Researcher: The target is an acylphosphatase from the PVC group: MTAGESKESGLKRVSVRYEGRVQGVGFRYTAIEVAAGFAVTGFVRNEPDGSVTLVAEGAEKDLVALLHAVRSTHLGRYITRDMCSWSVGTGEFAGFGVKHAW

The starting binder is a nanobody: QVQLQESGGGLVQPGSSLRLSCAASGFTFSKFDMHWVRQAPGKGPEWVSIISGKDGNTNYATSVKGRFSISRDNPSKTLYLQMNSLRPEDSAVYYCAREPDDDVVEVKKNLRDYRGQGTQVTVSS

The two are predicted to dock like this:
């Protein structure tokens, strides 16, 4: 292990907006099932405009793996666009679950 | 709270049919989307199907589309999965699950709180 790789693991956040035929296809349930296999917290939410928002916090490696895993399920064929935004994690989530937009 | 009890599993030959049932209590059944999920030995959970509480619309995993049919009876608070043309790869424990809905902020989710104990389906010759 080199000195350049020995640094405190930083909490990251990814926010993804999924567009397509993404509601009514088991998206939220599947996202939570997948997320349980990774050391992440956050939420998934159906939006009034028909999109789905996923927000997750964890190590960047885990977040990248999570997003890949989500697209590898049946959900991948329903997603026409996914728009990701990355930021520093806040640590505000205790687990991963569903949040209502309204 | 949420209580779900699956039944109807068994040992059957390929090509057979089975109908799974799920009795629900402890929540307003008609308000929630309901799912079937399955887990085969040594594999992660696989989502199978959803039926919407709002409009009754259904959707299926591609592996079961055309062979399985999800339905619900809101008065009896019962969810069903009709499984036709069963294959050995359909062998799994089948769980009925309520769509998670968290009215309180950021409690660690355990999806087992939203599903039953499961019913075993084994398809073998």
């Amino acid at each position: 292990m080199t000195a350049g790789e020995s640094k405190e693991s930083g909490l990251k956040r990814v926010s993804v907006r999924y567009e397509g035929r993404v509601q009514g296809v088991g998206f939220r349930y599947t996202a939570i099932e997948v997320a349980a296999g990774f050391a992440v917290t956050g939420f998934v939410r159906n939006e009034p405009d028909g999109s789905v928002t996923l927000v997750a916090e964890g190590a960047e490696k885990d977040l990248v793996a999570l997003l890949h895993a989500v697209r590898s399920t049946h959900l991948g064929r329903y997603i026409t666009r996914d728009m990701c935004s990355w930021s520093v994690g806040t640590g505000e989530f205790a687990g991963f679950g569903v949040k209502h937009a309204w | 709270q949420v209580q779900l009890q699956e039944s109807g599993g068994g040992l059957v030959q390929p090509g057979s049919s089975l109908r799974l049932s799920c009795a629900a209590s402890g929540f307003t059944f008609s308000k929630f989307d309901m799912h079937w999920v399955r887990q085969a030995p040594g594999k992660g959970p696989e989502w199978v199907s959803i039926i919407s509480g709002k409009d009754g619309n259904t959707n299926y995993a591609t592996s079961v589309k055309g062979r399985f049919s999800i339905s619900r009876d809101n008065p009896s608070k019962t969810l069903y999965l009709q499984m036709n043309s069963l294959r050995p790869e359909d062998s799994a424990v089948y769980y009925c699950a309520r769509e998670p809905d968290d009215d309180v902020v950021e409690v660690k989710k355990n999806l087992r709180d939203y599903r039953g104990q499961g019913t075993q389906v084994t398809v073998s010759s």

Where do they meet?

Modeller: The site centres on a target helix carrying R28, Y29, I32 and E33. Binder H35, V37, A97 and L111 surround target Y29, and binder E99 forms a salt bridge with target R28. Binder W47 covers target V25, G26 and H74, while binder P100 rests on target I32 and V98. Numbering is sequential along each chain, with no antibody scheme. All structures and changes in binding here come from computation, not measurement.

Researcher: What do the binder mutations I50Q and E106F do?

Modeller: I50 in CDR2 grazes target G24, and E106 in CDR3 grazes target A94 and G95. Predicted affinity is lower, so the starting design remains the incumbent, the best so far. The variant has no reliable pose, which leaves the cause unclear.

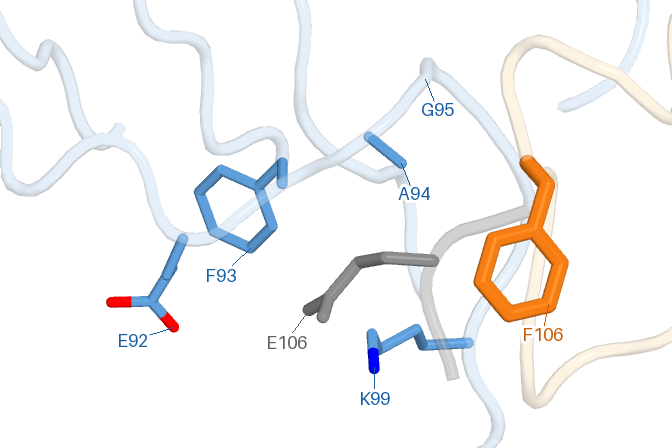
E106F, overlaid on the earlier pose near target F93, A94 and G95, with the old side chain gray, the new one orange and target residues blue. In every panel, a dashed line is a polar contact in that particular model; the text goes by what most predictions agree on, which may be fewer bonds.

Researcher: How about H35A with N59V?

Modeller: H35 in CDR1 lies against target Y29, and N59 in CDR2 brushes target G24 and V25. The pair is predicted to destabilize the complex. No dependable pose emerges. Alanine may leave a gap beside the tyrosine ring, but the two effects cannot be separated.

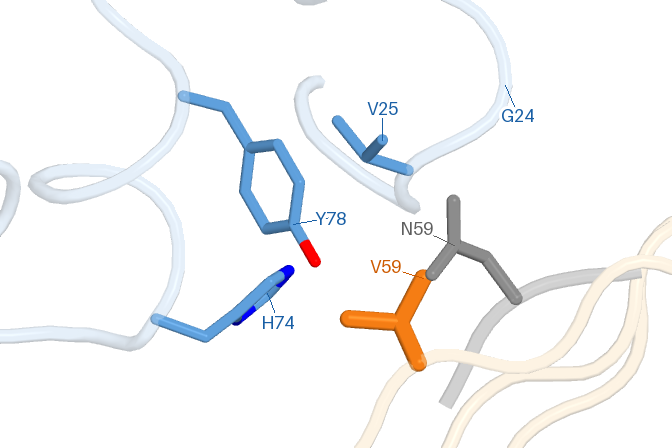
N59V beside target G24, V25, H74 and Y78.

Researcher: And P100I with K109F?

Modeller: Both are in CDR3, where P100 contacts target I32 and V98 and K109 has no steady partner. This variant is inferior by the score and cannot be placed with confidence. Proline restricts the backbone, so replacing it may loosen the loop over that hydrophobic patch.

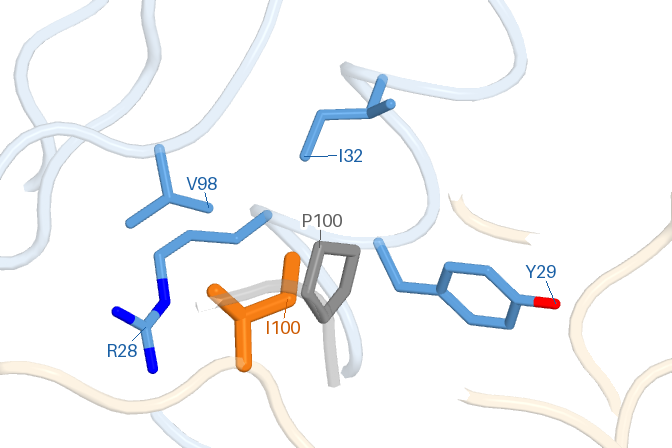
P100I among target R28, Y29, I32 and V98.

Researcher: What happens with D103E, V105L and E106P?

Modeller: Of these CDR3 residues, only E106 reaches the target, lightly, at its A94 and G95. Together the mutations are predicted to boost binding, and all enter the incumbent. E103 makes a backbone-to-backbone hydrogen bond with target V98. P106 makes another with target A94 and sits against target F43 and F93, while L105 has no steady contact. Binder Y60 also gains a backbone hydrogen bond to target Y78. Proline's nonpolar ring suits aromatic neighbours and may help shape the loop, though no single mutation can take the credit.

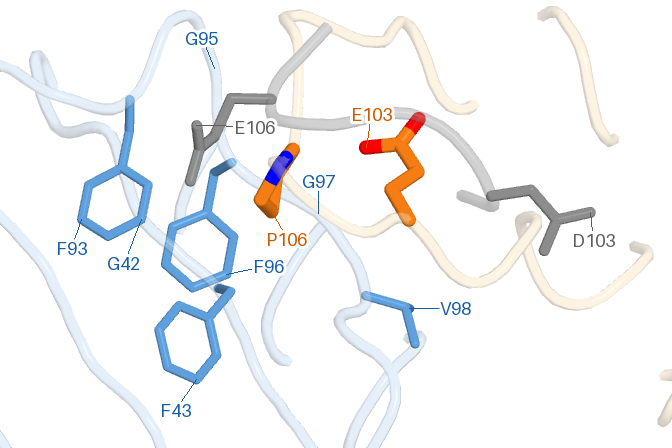
E106P and D103E with target F43, F93 and G95 through V98.

Researcher: What of D101T and N110G?

Modeller: In CDR3, D101 skims target V98 and N110 has no lasting contact. Predicted affinity is higher, and both mutations are carried forward. The new residues touch only lightly, T101 at target V98 and H100, and G110 at target A36. Nearby, binder D102 trades packing against target H100 for a backbone-to-backbone hydrogen bond with target V98. Binder E103 gains a salt bridge to target K99, and binder V104 settles on target A94. The benefit may come from a loop that seats differently.

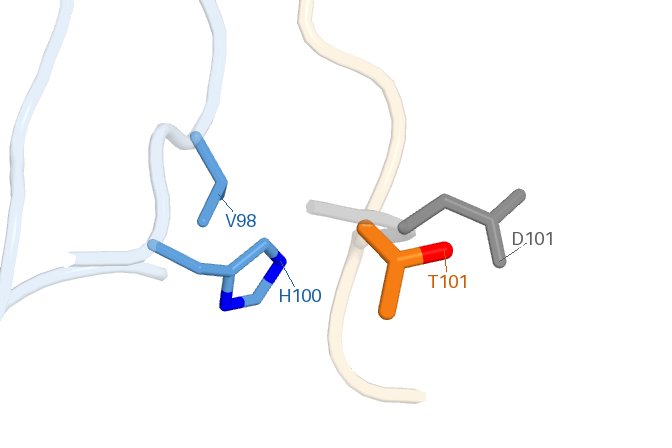
D101T next to target V98 and H100.

Researcher: How do D55N, L105P and G110N fare?

Modeller: D55 in CDR2 has no steady partner, L105 now leans on target I32, and G110 brushes target A36. The variant is predicted to destabilize the complex greatly. The pose moves, none of the new residues holds a contact, and binder E103 loses its salt bridge to target K99. Proline at 105 and the loss of flexible glycine could each disturb CDR3.

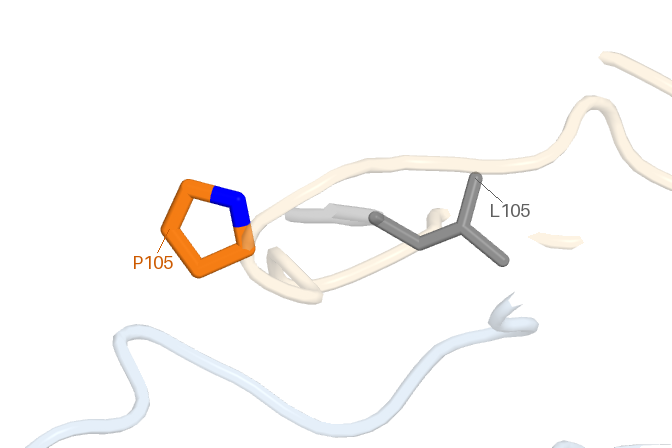
L105P, with the old binder overlaid on the new pose and no target residue near enough to draw.

Researcher: What comes of N59I with D102L?

Modeller: N59 now hydrogen-bonds to target R21 and the backbone of target G24, and lies against that glycine. D102 shares a backbone hydrogen bond with target V98. Predicted affinity is far lower. No reliable pose shows what the new residues touch. Isoleucine cannot make asparagine's side-chain bonds, and leucine may change the shape of CDR3, but the cause remains open.

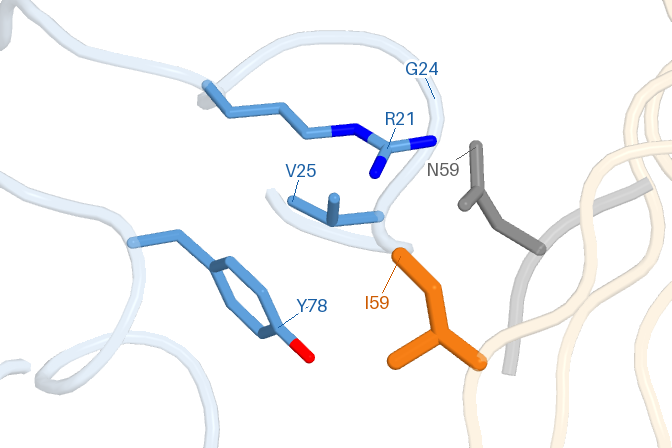
N59I near target R21, G24, V25 and Y78.

Researcher: What about L105V with L111V?

Modeller: Both CDR3 leucines contact target I32, and L111 also meets target Y29 and E33. The mutations are predicted to diminish binding. V111 keeps those partners, but V105 has none. Binder D102, E103 and V104 also lose their respective links to target V98, K99 and A94. Leucine's longer reach may help hold the whole loop in place.

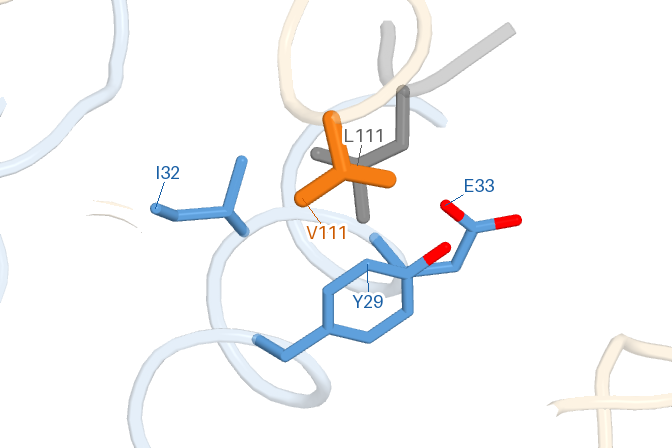
L111V beside target Y29, I32 and E33.

Researcher: And K54R with T101S?

Modeller: K54 in CDR2 makes no steady contact, while T101 grazes target V98 and H100. Predicted affinity is lower. R54 finds no partner, and S101 brushes only target H100. Binder V104 adds target G95, but the bonds from binder D102 and E103 to target V98 and K99 disappear. Threonine's branched side chain may support the neighbouring backbone.

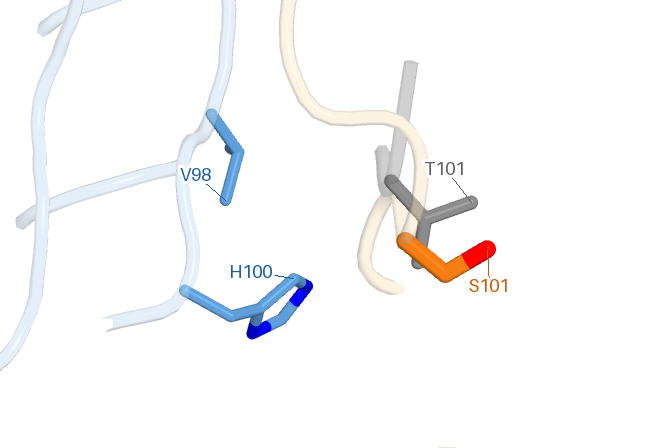
T101S beside target V98 and H100.

Researcher: What do R98I, P100I and E103Q do?

Modeller: In CDR3, R98 skims target Y29, P100 rests on target I32, and E103 pairs with target K99. The variant is far inferior by the score, and its placement is uncertain. Neutral glutamine cannot keep a salt bridge, and the proline is gone again, so several causes are plausible.

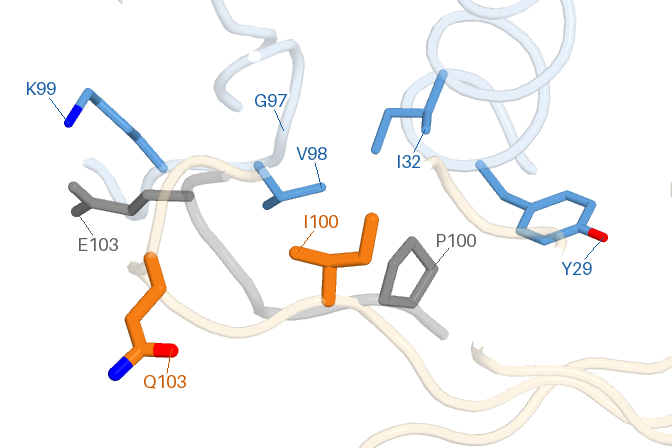
P100I and E103Q with target Y29, I32, V98 and K99.

Researcher: How about T101V and L111H?

Modeller: T101 lightly touches target V98 and H100, and L111 spans target Y29, I32 and E33. Predicted affinity is much lower, with no trustworthy pose. Histidine is more polar than leucine and may fit that helix face poorly, although valine also removes threonine's hydroxyl.

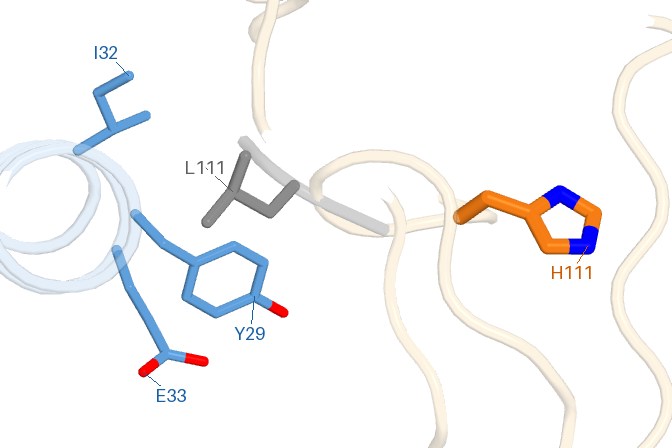
L111H, overlaid on the earlier pose by target Y29, I32 and E33.

Researcher: And D102F with L111Y?

Modeller: D102 bonds to the backbone of target V98, and L111 covers that same helix face. This pair is predicted to diminish binding sharply. Without a reliable pose, I can only infer that tyrosine may be too bulky there, or that phenylalanine upsets the loop.

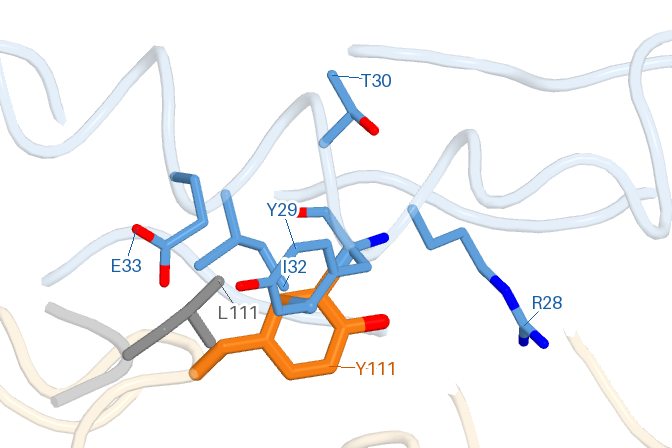
L111Y among target R28, Y29, T30, I32 and E33.

Researcher: What happens with D55N and N59V?

Modeller: D55 has no steady contact. N59 hydrogen-bonds to target R21 and the backbone of target G24, and rests against that glycine. The pair is predicted to stabilize the complex and joins the incumbent. N55 still has no partner, while V59 sits against target V25. The asparagine's bonds are gone, as is the one from binder Y60 to target Y78, so nonpolar packing may be worth more here. Each mutation appears earlier in an inferior variant, as does the similar N59I, which suggests their companions or the earlier background account for those losses.

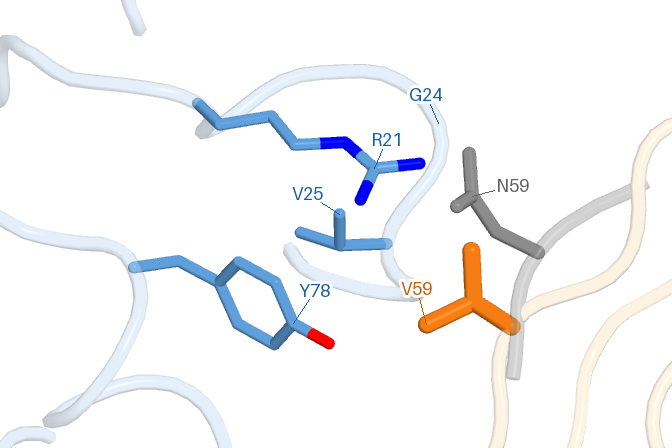
N59V near target R21, G24, V25 and Y78.

Researcher: What of V104W and L105M?

Modeller: V104 contacts target A94, and L105 contacts target I32 and G97. By the score, the variant is inferior. W104 reaches target F93 as well as A94, while M105 keeps only target I32. The added aromatic contact may not repay the cost of fitting a large ring and a more flexible chain.

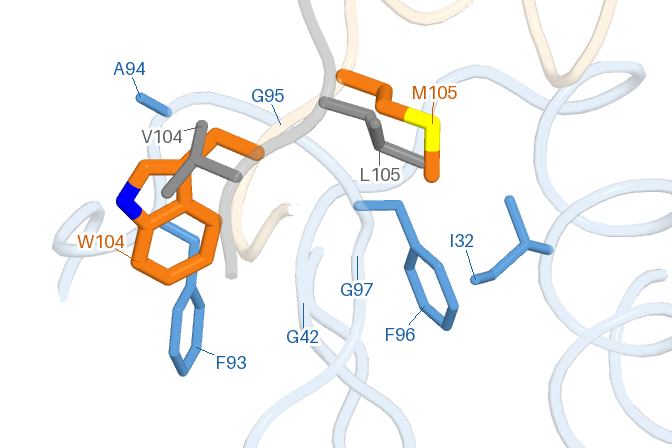
V104W and L105M with target I32 and F93 through G97.

Researcher: How do I50F, P100A and V107L fare?

Modeller: I50 now lies against target G24 and V25, and P100 against target Y29, I32 and V98. V107 in CDR3 grazes target G95. The set is predicted to destabilize the complex severely, and no pose is dependable. Alanine offers less surface and rigidity than proline, and either larger residue could cause crowding.

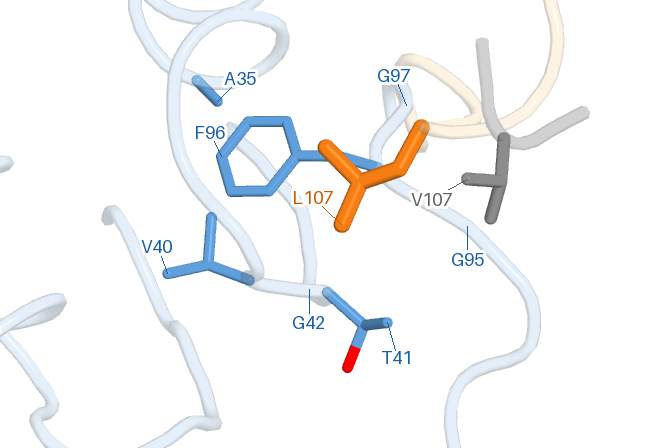
V107L, overlaid on the earlier pose near target A35, V40 and G95.

Researcher: And F32Y, V59N and D113P?

Modeller: V59 touches target V25, while F32 in CDR1 and D113 in CDR3 have no steady partners. Predicted affinity is far lower. N59 bonds to the backbone of target G24, P113 brushes target Y29 and I32, and Y32 stays unengaged. Binder Y60 regains its bond to target Y78, and binder V107 packs against target G95. However, binder L111 loses its hold on the target helix, and binder K65 approaches the likewise positive target R21. Proline may distort the base of CDR3 and dislodge L111.

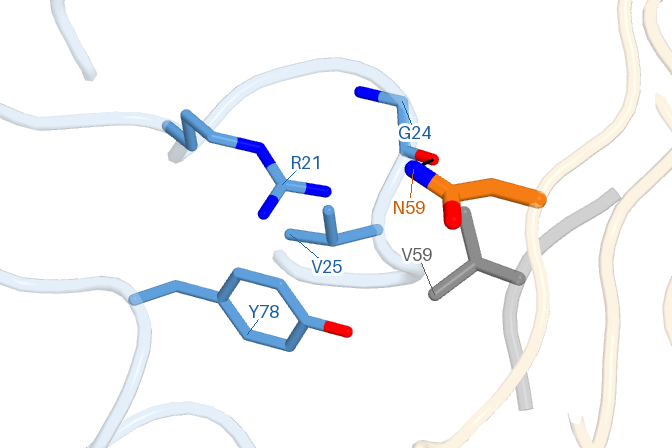
V59N beside target R21, G24, V25 and Y78.

Researcher: What about E99Q with P100W?

Modeller: E99 in CDR3 forms the salt bridge to target R28, and P100 nestles among target Y29, I32 and V98. The mutations are predicted to diminish binding greatly, leaving no convincing pose. The lost charge, the bulk of tryptophan or both could be responsible.

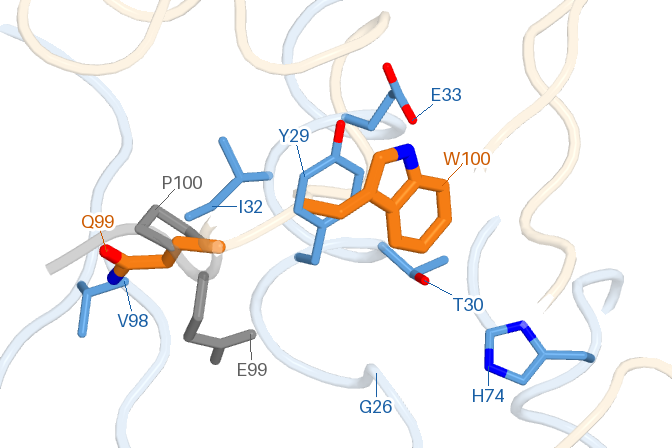
P100W and E99Q, overlaid on the earlier pose near target Y29, I32 and V98.

Researcher: What do T101H and D102R do?

Modeller: T101 skims target V98 and H100, and D102 shares a backbone hydrogen bond with that valine. The result is much inferior by the score. H101 grazes target H100, and R102 lies against it without the backbone bond. Aspartate may favor the loop shape that permits this bond, which would also fit the leucine and phenylalanine variants.

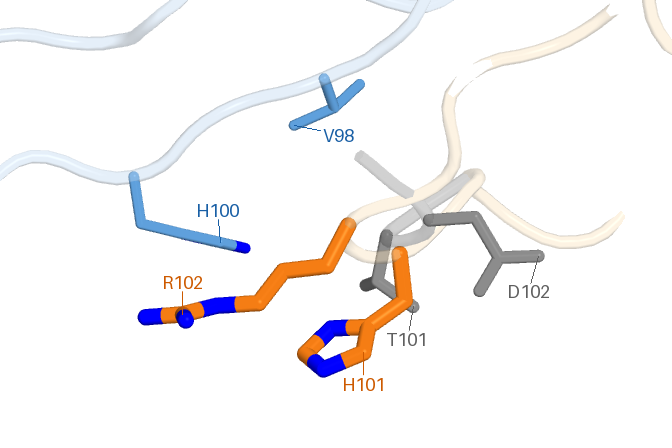
D102R and T101H next to target V98 and H100.

Researcher: And A97V with R98L?

Modeller: At the start of CDR3, A97 sits against target Y29 and R98 brushes it. Predicted affinity is much lower. The binder shifts, V97 only grazes the tyrosine, and L98 holds no contact. Binder V59, D102 and V104 lose their respective links to target V25, V98 and A94. There may be room only for a small residue at binder position 97, though R98L could contribute.

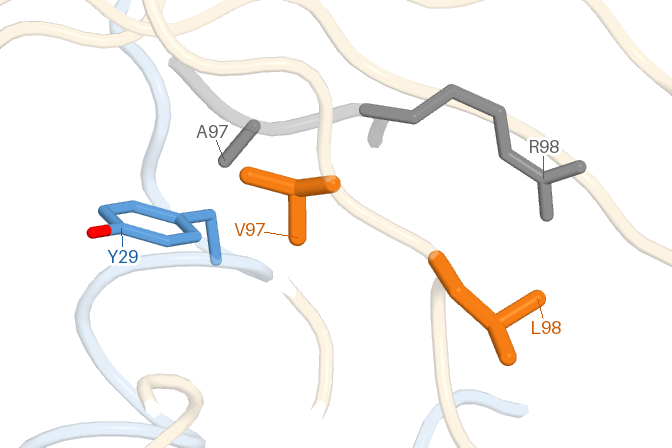
A97V and R98L beside target Y29.

Researcher: Which design is best overall?

Modeller: The one carrying D55N, N59V, D101T, D103E, V105L, E106P and N110G. Its predicted affinity is far higher than the starting design's, and its interface is modelled with moderate confidence. Its sequence is: QVQLQESGGGLVQPGSSLRLSCAASGFTFSKFDMHWVRQAPGKGPEWVSIISGKNGNTVYATSVKGRFSISRDNPSKTLYLQMNSLRPEDSAVYYCAREPTDEVLPVKKGLRDYRGQGTQVTVSS

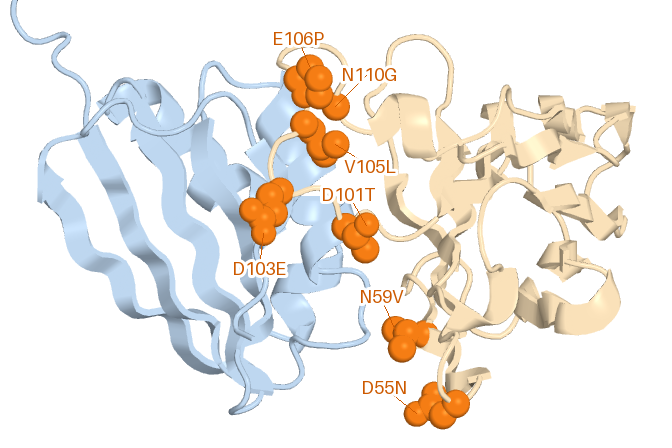
The final complex, with the target pale blue, the binder pale orange and side chains that differ from the start as orange spheres.

Researcher: What does this target want from a binder?

Modeller: The predictions favor a close fit around target Y29 and I32, built from binder H35 and V37, a small A97, a rigid P100 and leucines at 105 and 111, with acidic E99 facing target R28. They favor nonpolar binder W47, I50 and V59 over target V25, while binder P45 meets target E33 and binder T62 hydrogen-bonds to target R77. They also favor a CDR3 shape that bonds the backbone of D102 to target V98 and lays V104 on target A94. The earlier contacts of binder E103 and P106 are not among the final design's steady ones, so their roles are less certain.

The predictions argue against extra bulk at binder positions 97 and 104, aromatic side chains at 111, proline at 105 or 113, and replacing E99, P100 or D102. Because every variant combines mutations, each of these preferences remains an inference.